A tryptophan set in a loop, just beyond a short helix, is the most distinctive residue of this site on DinB, a damage-inducible protein from a Gemmatimonadota bacterium. The binder was an 84-residue minibinder with three helices. Nothing was measured: every structure and outcome here came from computational prediction.

Target sequence: MSLSAHLIAQLDAELDASKRVIERIPESMYAWQPHDKSFKALDLATHVANLISWGAMILTTEDLDFASEEMQNWKPPTADTAGEVLQLLEQNGAQVRGILGSMSDEDLETSWTMRMGEQIYSSDPRHFAFARWVLAHQAHHRGQLTVYLRLRDVPVPGIFGPSADETEM

Starting binder: GADKFEKRFDKMLAKFLAEKDGPEAREANSDFQDEYNELKKEIEKAIKNAKDKDEKKEIEKYLEKMKATFAKEVGEFQIKHEAN

This is the structural model for those sequences.
């Protein structure tokens, strides 16, 4: 199995999992946050979807410089509803899947660098950077979002098997 | 001179620093970016129109200091709030 085929399979599983969590968020929860330093629920869901789009940058550039003019002027996309977040997730997923499908193992073995000016934070093969900073990272935040659901008495979906709320007859 | 620009930037920076870790952090960053870009344009215009060579040098030196501070603060924000 090629590196791209493996990553696409993982991406599709992660997109489905995140869709099932995000679609549970009721409108009453959008502005709620468990702590002043935490995301509001809708913002956290948007962050999950936006992290997928960083995959396009990792796959098509050589680096990301957080001191760059591009990053100085960058603002995250916003969403007003969980439905809009789901559209963003789907769009970002399709973009990244298309890019992965065009990439060889050699392309994915090439290093990608995350830095602040001359300070290098990491430099890893693209496949590793994608798996870490896109797949694992958005899953980390999806995990936070399931705790938000629980704290607000919203049913939590089964992702890696049944949840306390998703019991079959 | 550069004093009026420095006072304006210091005010917007102080507001950003007070809000960047709170519930409206993203709005604070967006506002900081917008206000900074407006001020930068005004400074660049002042440099272009300056007739006093010493005043021009003072404003140019301040512009470079301001740009460095802004790049650092916003870059750190992007790492902390959007890449994490």
């Amino acid at each position: 199995m090629s590196l791209s085929a493996h990553l696409i399979a993982q991406l599709d599983a992660e997109l489905d999992a995140s869709k099932r969590v995000i679609e549970r968020i009721p409108e009453s929860m959008y502005a709620w946050q468990p702590h002043d330093k935490s995301f509001k629920a809708l913002d956290l869901a948007t962050h999950v979807a936006n992290l997928i789009s960083w995959g396009a940058m990792i796959l098509t550039t050589e680096d990301l410089d957080f001191a760059s003019e591009e990053m100085q002027n960058w603002k995250p996309p916003t969403a007003d509803t969980a439905g809009e977040v789901l559209q963003l997730l789907e769009q970002n997923g399709a973009q990244v899947r298309g890019i992965l499908g065009s990439m060889s193992d050699e392309d994915l073995e090439t290093s990608w660098t995350m830095r602040m000016g001359e300070q290098i934070y990491s430099s890893d093969p693209r496949h590793f950077a994608f798996a870490r900073w896109v797949l694992a990272h958005q899953a980390h935040h999806r995990g936070q979002l399931t705790v938000y659901l629980r704290l607000r008495d919203v049913p939590v979906p089964g992702i890696f098997g049944p949840s306390a709320d998703e019991t079959e007859m | 001179g550069a004093d009026k620009f420095e006072k304006r930037f210091d005010k917007m920076l102080a507001k950003f620093l007070a809000e960047k870790d709170g519930p409206e952090a993203r709005e604070a960053n967006s506002d900081f970016q917008d206000e900074y870009n407006e001020l930068k344009k005004e400074i660049e215009k002042a440099i272009k129109n300056a007739k006093d060579k010493d005043e021009k040098k003072e404003i140019e030196k301040y512009l470079e200091k301001m740009k460095a501070t802004f790049a650092k603060e916003v870059g750190e924000f992007q790492i902390k709030h959007e890449a994490n």

That tryptophan, the target's W74, lay beside M71, Q72, N73, K75 and P76, with F66 and the histidines H47, H137 and H141 also in the site. The binder began with its second and third helices against this surface and its final residue, N84, at the histidines. Each trial altered the baseline, meaning the best design so far. All changes refer to binder positions.

## Trial 1: Positions 22, 76, 78 and 82

G22D/E76M/Q78F/E82Y was evaluated, and the predicted verdict was a loss. The variant had no reliable placement on the target. In the baseline, binder Q78 had hydrogen-bonded to the backbone of target M71 and W74, and binder E82 had rested on W74 and P76. Phenylalanine cannot make those side-chain hydrogen bonds, but no single change could be blamed.

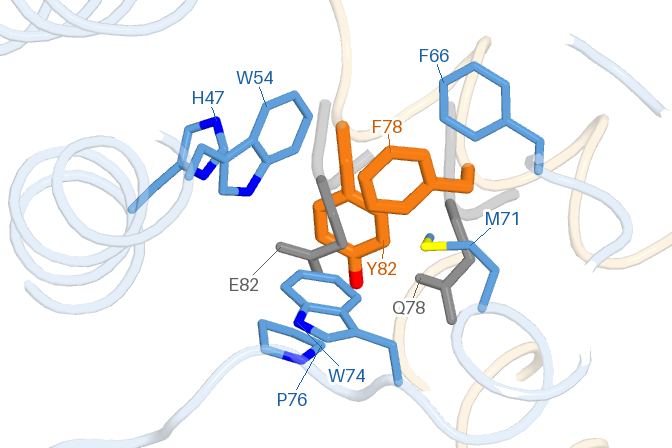
Q78F and E82Y near target F66, M71, W74 and P76, with old side chains gray, new ones orange and target residues blue. Here and below, any dashes link polar atoms that lie close in one sampled model; some don't hold up in repeat predictions, and the text doesn't count them.

## Trial 2: Position 71

With A71D in place, the binder was predicted to fall far below the baseline. The alanine, in helix 3, had lain against target Q72; with aspartate, no dependable complex emerged. A charged group in such close quarters probably shed water without finding a partner.

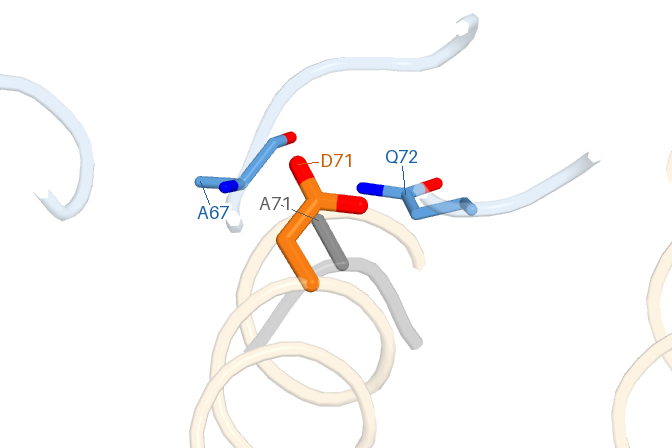
A71D beside target A67 and Q72.

## Trial 3: Position 29

The binder bearing N29K was modelled as holding the target better than the baseline. The asparagine in helix 2 had only grazed target W74, whereas lysine hydrogen-bonded to its backbone, plausibly thanks to a longer reach. Binder A71 also settled against target A67, although binder Q78 lost touch with W74 and binder Q33 with N73. N29K was carried forward.

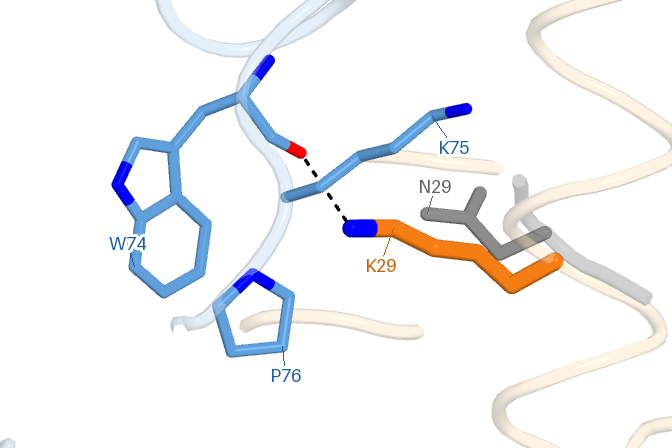
N29K beside target W74, K75 and P76.

## Trial 4: Positions 70 and 84

F70H/N84A, computed against the baseline, came out about flat for binding. Histidine kept the phenylalanine's packing on target Q72 and added a hydrogen bond. The backbone of binder residue 84, previously bonded to target H141, now also reached H47 and H137. Extra hydrogen bonds need not pay, since they replace bonds to water. Neither change was kept.

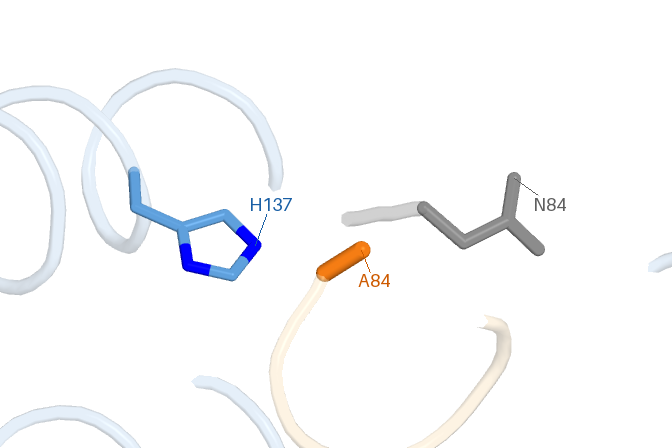
N84A near target H137, with the old binder laid onto the new pose.

## Trial 5: Positions 82 and 84

For the E82Y/N84A variant, predicted affinity improved. Binder E82 had touched target W54 and made a backbone hydrogen bond to H137; tyrosine instead lay across W74, K75 and P76, while the A84 backbone engaged H47, H137 and H141. The binder shifted, releasing target D36, F39 and K40, and its K29 bonded to the backbone of target Q72.

An aromatic ring suits the flat faces of tryptophan and proline, which may explain the gain, though tyrosine was never tested alone. Both changes entered the baseline.

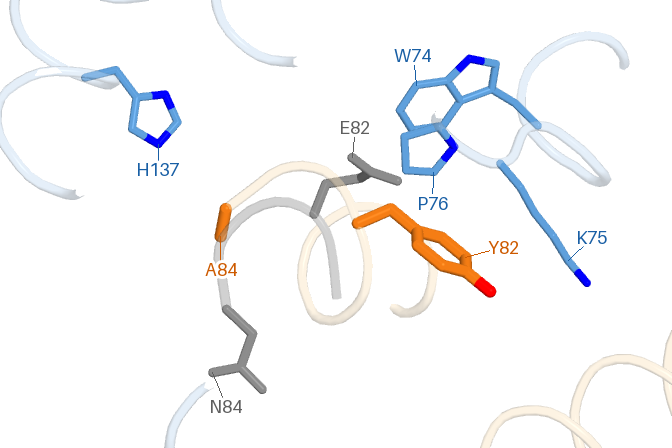
E82Y/N84A with target W74, K75, P76 and H137, the old binder laid onto the new pose.

## Trial 6: Positions 76 and 83

E76M/A83T was assessed next, and the computed verdict was a loss. Methionine packed on target M116, which the glutamate had only brushed. However, binder A83 had nestled against target W54 and F66, and threonine kept no stable contact. Its branched, partly polar side chain may have fitted that aromatic surface poorly. The baseline stood.

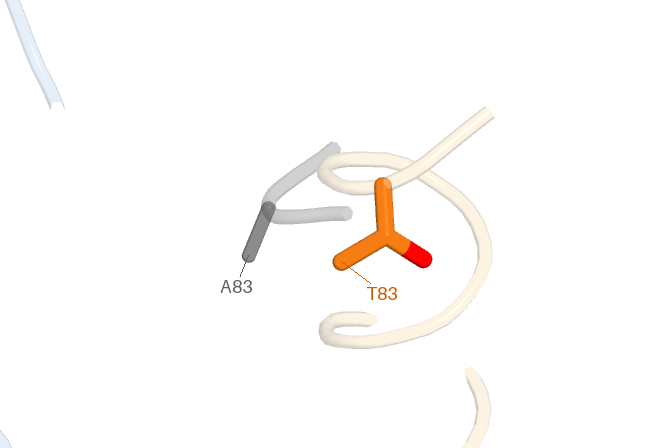
A83T, with the old binder laid onto the new pose and no target residue near enough to draw.

## Trial 7: Positions 78 and 84

With Q78Y/A84Y in place, the binder appeared in the model to underperform the baseline. Y78 packed on target F66, M71 and W74, keeping the glutamine's hydrogen bond to the W74 backbone but not that to M71. Y84 lay on target W133, and its backbone left the histidines. The binder moved, and its Y82 came off W74. The added bulk seemed to displace useful contacts, and both changes were dropped.

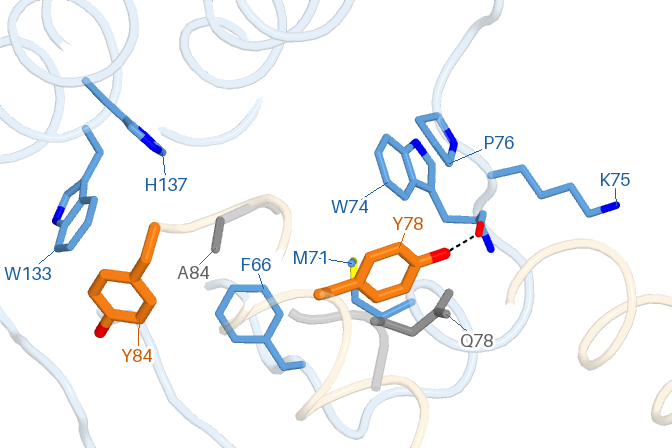
Q78Y/A84Y among target F66, M71, W74, W133 and H137.

## Trial 8: Positions 71, 75, 82 and 83

The binder bearing A71Y/G75R/Y82W/A83I was expected to stick far less well than the baseline. No trustworthy pose was found. All four side chains grew on the target-facing side of helix 3, where A71 had met target A67, G75 had skimmed F66 and M116, and A83 had met W54 and F66. Crowding was a likely cause, though its source remained unresolved.

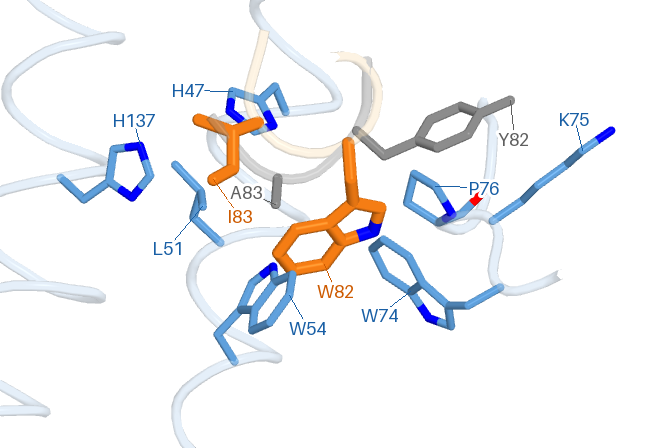
Y82W and A83I near target W54, W74 and P76, with the variant laid onto the earlier pose.

## Trial 9: Positions 9, 50, 63 and 64

The computed outcome for F9Y/A50E/L63F/E64K was positive for binding. None of these positions had a lasting target contact before or after. Elsewhere, binder K40 gained a salt bridge to target E69. The changes may have adjusted helix packing or overall charge, but their own contacts did not explain the gain. All four were carried forward.

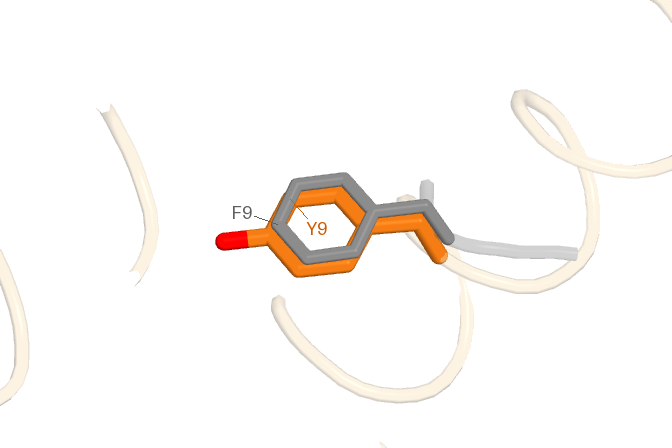
F9Y, with no target residue near enough to draw.

## Trial 10: Position 70

For the F70S variant, predicted affinity declined. The phenylalanine had rested on target Q72, which serine hardly reached. The pose shifted: binder K29 switched from the backbone of target Q72 to that of W74, binder Y82 left K75, and binder A84 lost its bond to H47. A ring here may have helped set the binder's position. Serine was not kept.

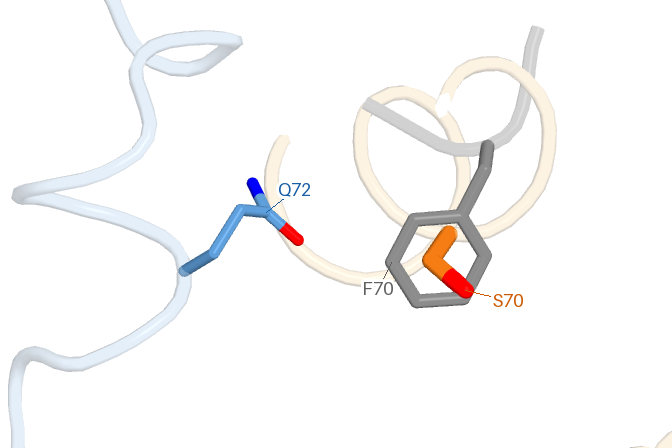
F70S beside target Q72.

## Trial 11: Positions 29, 33, 40 and 70

K29Q/Q33H/K40E/F70S drew a predicted verdict of heavy loss. Binder H33 engaged target Q72, N73 and K75, where glutamine had made only glancing contact. But Q29 lost the lysine's hydrogen bond to the Q72 backbone, E40 lost the salt bridge to target E69, and S70 scarcely met Q72. Removing both lysines probably compounded the cost already seen for serine. The baseline was unchanged.

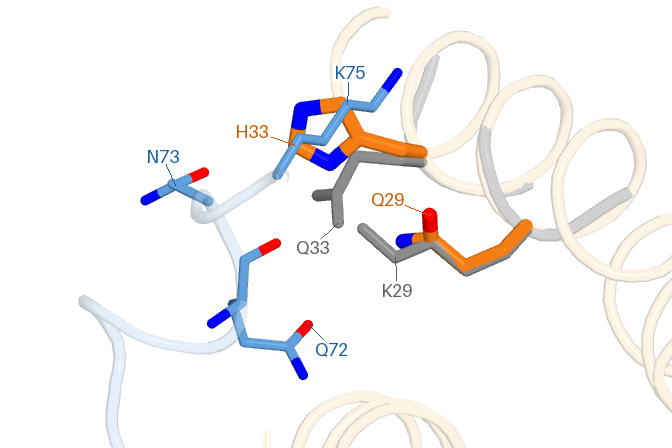
K29Q and Q33H near target Q72, N73 and K75, with the old binder laid onto the new pose.

## Trial 12: Positions 70 and 78

With F70H/Q78L in place, the binder was predicted to outbind the baseline. Leucine gave up the glutamine's hydrogen bonds to the backbone of target M71 and W74 and packed on M71, a natural nonpolar partner. H70 only grazed target Q72, so close packing there was apparently dispensable. Meanwhile binder Q33 and N37 hydrogen-bonded to target N73. Leucine may have fitted better than the larger rings tried at 78, though its share was not isolated. Both changes were adopted.

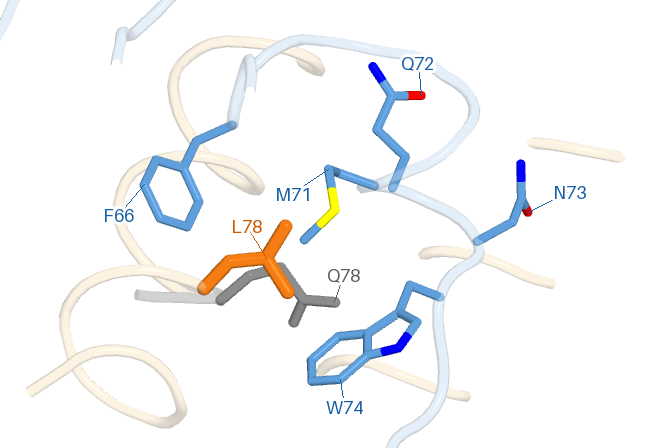
Q78L among target F66, M71, Q72, N73 and W74.

## Trial 13: Positions 14 and 24

The binder bearing A14E/E24G was modelled as sticking about as well as the baseline. Position 14, in helix 1, and position 24, in the following loop, stayed clear of the target in both designs. Binder E24 had lost its salt bridge to target K40 in trial 5, so it apparently had little to give up. Neither change was retained.

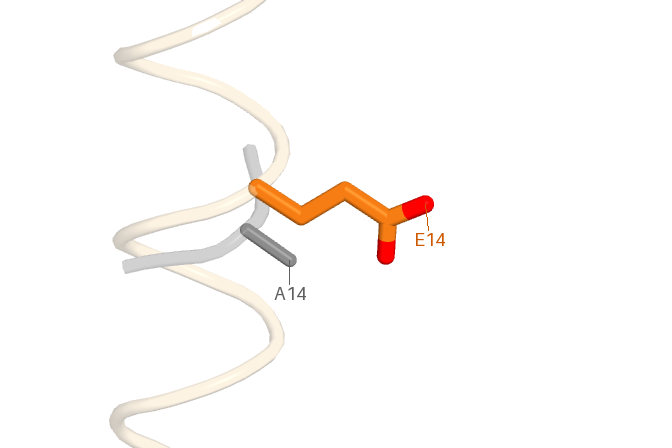
A14E, with no target residue near enough to draw.

## Trial 14: Positions 71 and 82

A71L/Y82D, computed against the baseline, was strongly negative for binding. Leucine kept the alanine's contact with target A67 and added Q72. Aspartate still touched target W74 but lost the tyrosine's contact with P76. Replacing a broad ring with a short, charged group on this nonpolar patch was a plausible cause, although bulk at 71 may also have hurt. Both were discarded.

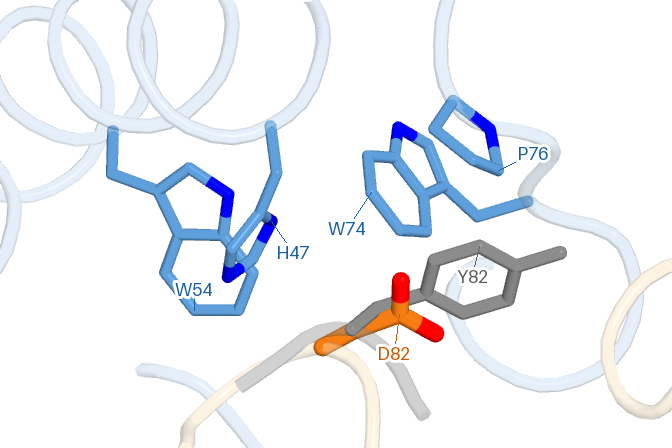
Y82D near target H47, W54, W74 and P76.

## Trial 15: Positions 29 and 84

For the K29L/A84N variant, predicted affinity fell sharply. Leucine leaned on target P76 but could not replace the lysine's hydrogen bond to the Q72 backbone. The N84 backbone held only H141 among the target histidines, and binder A83 left W54. Renewed contacts with target D36, F39 and K40 did not compensate. Two anchors seemed to loosen together, and the baseline stood.

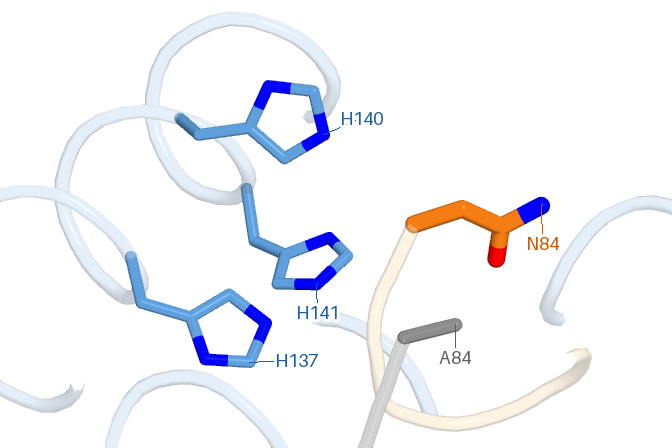
A84N near target H137, H140 and H141.

## Trial 16: Positions 40 and 75

K40E/G75L received a computed verdict of severe loss. No convincing complex formed. Binder K40 had paired with target E69, which glutamate would tend to repel. Binder G75 had sat just off target F66 and M116, perhaps with no room for leucine. Either change could have been responsible, and neither was kept.

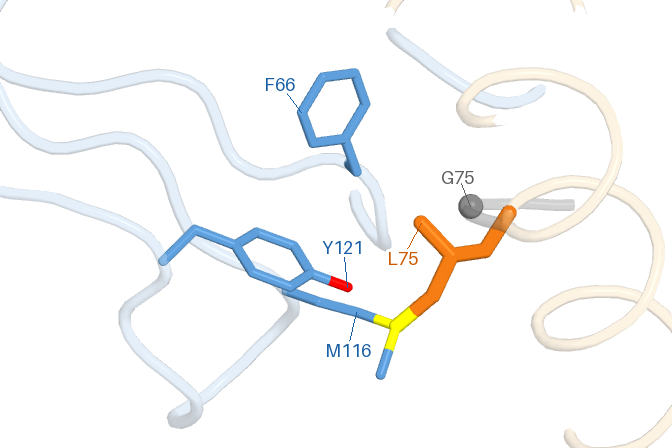
G75L near target F66, M116 and Y121.

## Trial 17: Positions 71 and 78

With A71E/L78F in place, the binder was predicted to trail the baseline. Glutamate still touched target A67, placing a charge against a nonpolar residue. Phenylalanine extended the leucine's contact with target M71 to W54, F66 and W74, while binder Q33 lost its hydrogen bond to target N73. Either the charge or the bulk may have outweighed the wider packing, and both changes were dropped.

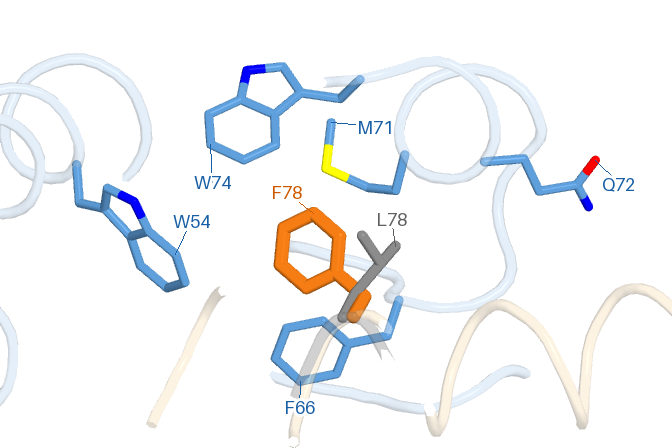
L78F among target W54, F66, M71, Q72 and W74.

## The resulting design

The best design came from trial 12 and carried F9Y/N29K/A50E/L63F/E64K/F70H/Q78L/E82Y/N84A. It was predicted to bind far better than the starting binder, with a confidently modelled interface.

Final binder: GADKFEKRYDKMLAKFLAEKDGPEAREAKSDFQDEYNELKKEIEKAIKNEKDKDEKKEIEKYFKKMKATHAKEVGEFLIKHYAA

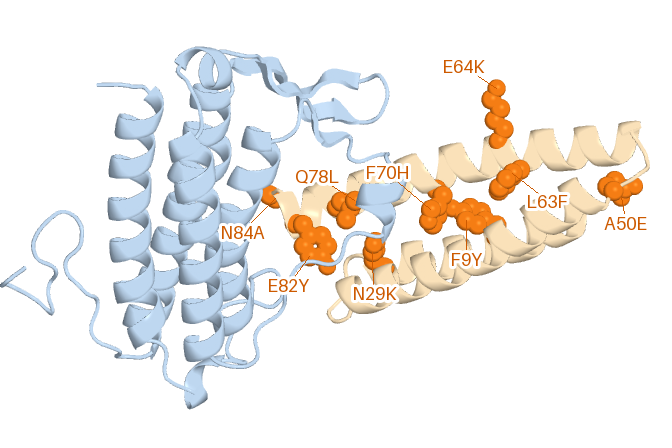
The final complex, with the target pale blue, the binder pale orange and side chains that differ from the start as orange spheres.

## What this target wants

The predictions favored a largely nonpolar face on binder helix 3: leucine at 78 against target M71, tyrosine at 82 over W74 and P76, and the original V74 and I79 against Q72 and F66/Y121 respectively. They favored small residues around these, with alanine at 71 by target A67, glycine at 75, alanine at 83 by W54 and F66, and alanine at 84, whose backbone met the histidines. At 70, designs with a ring fared better than those with serine.

On helix 2, they favored polar partners: lysine at 29 for the backbone of the target's Q72–W74 stretch, Q33 and N37 for target N73, and lysine at 40 for target E69.

They disfavored aspartate at 71 most clearly. Other warnings came from combined changes and were less certain: larger residues at 71, 75, 83 or 84, aromatic rings at 78, and acidic residues at 40 or 82.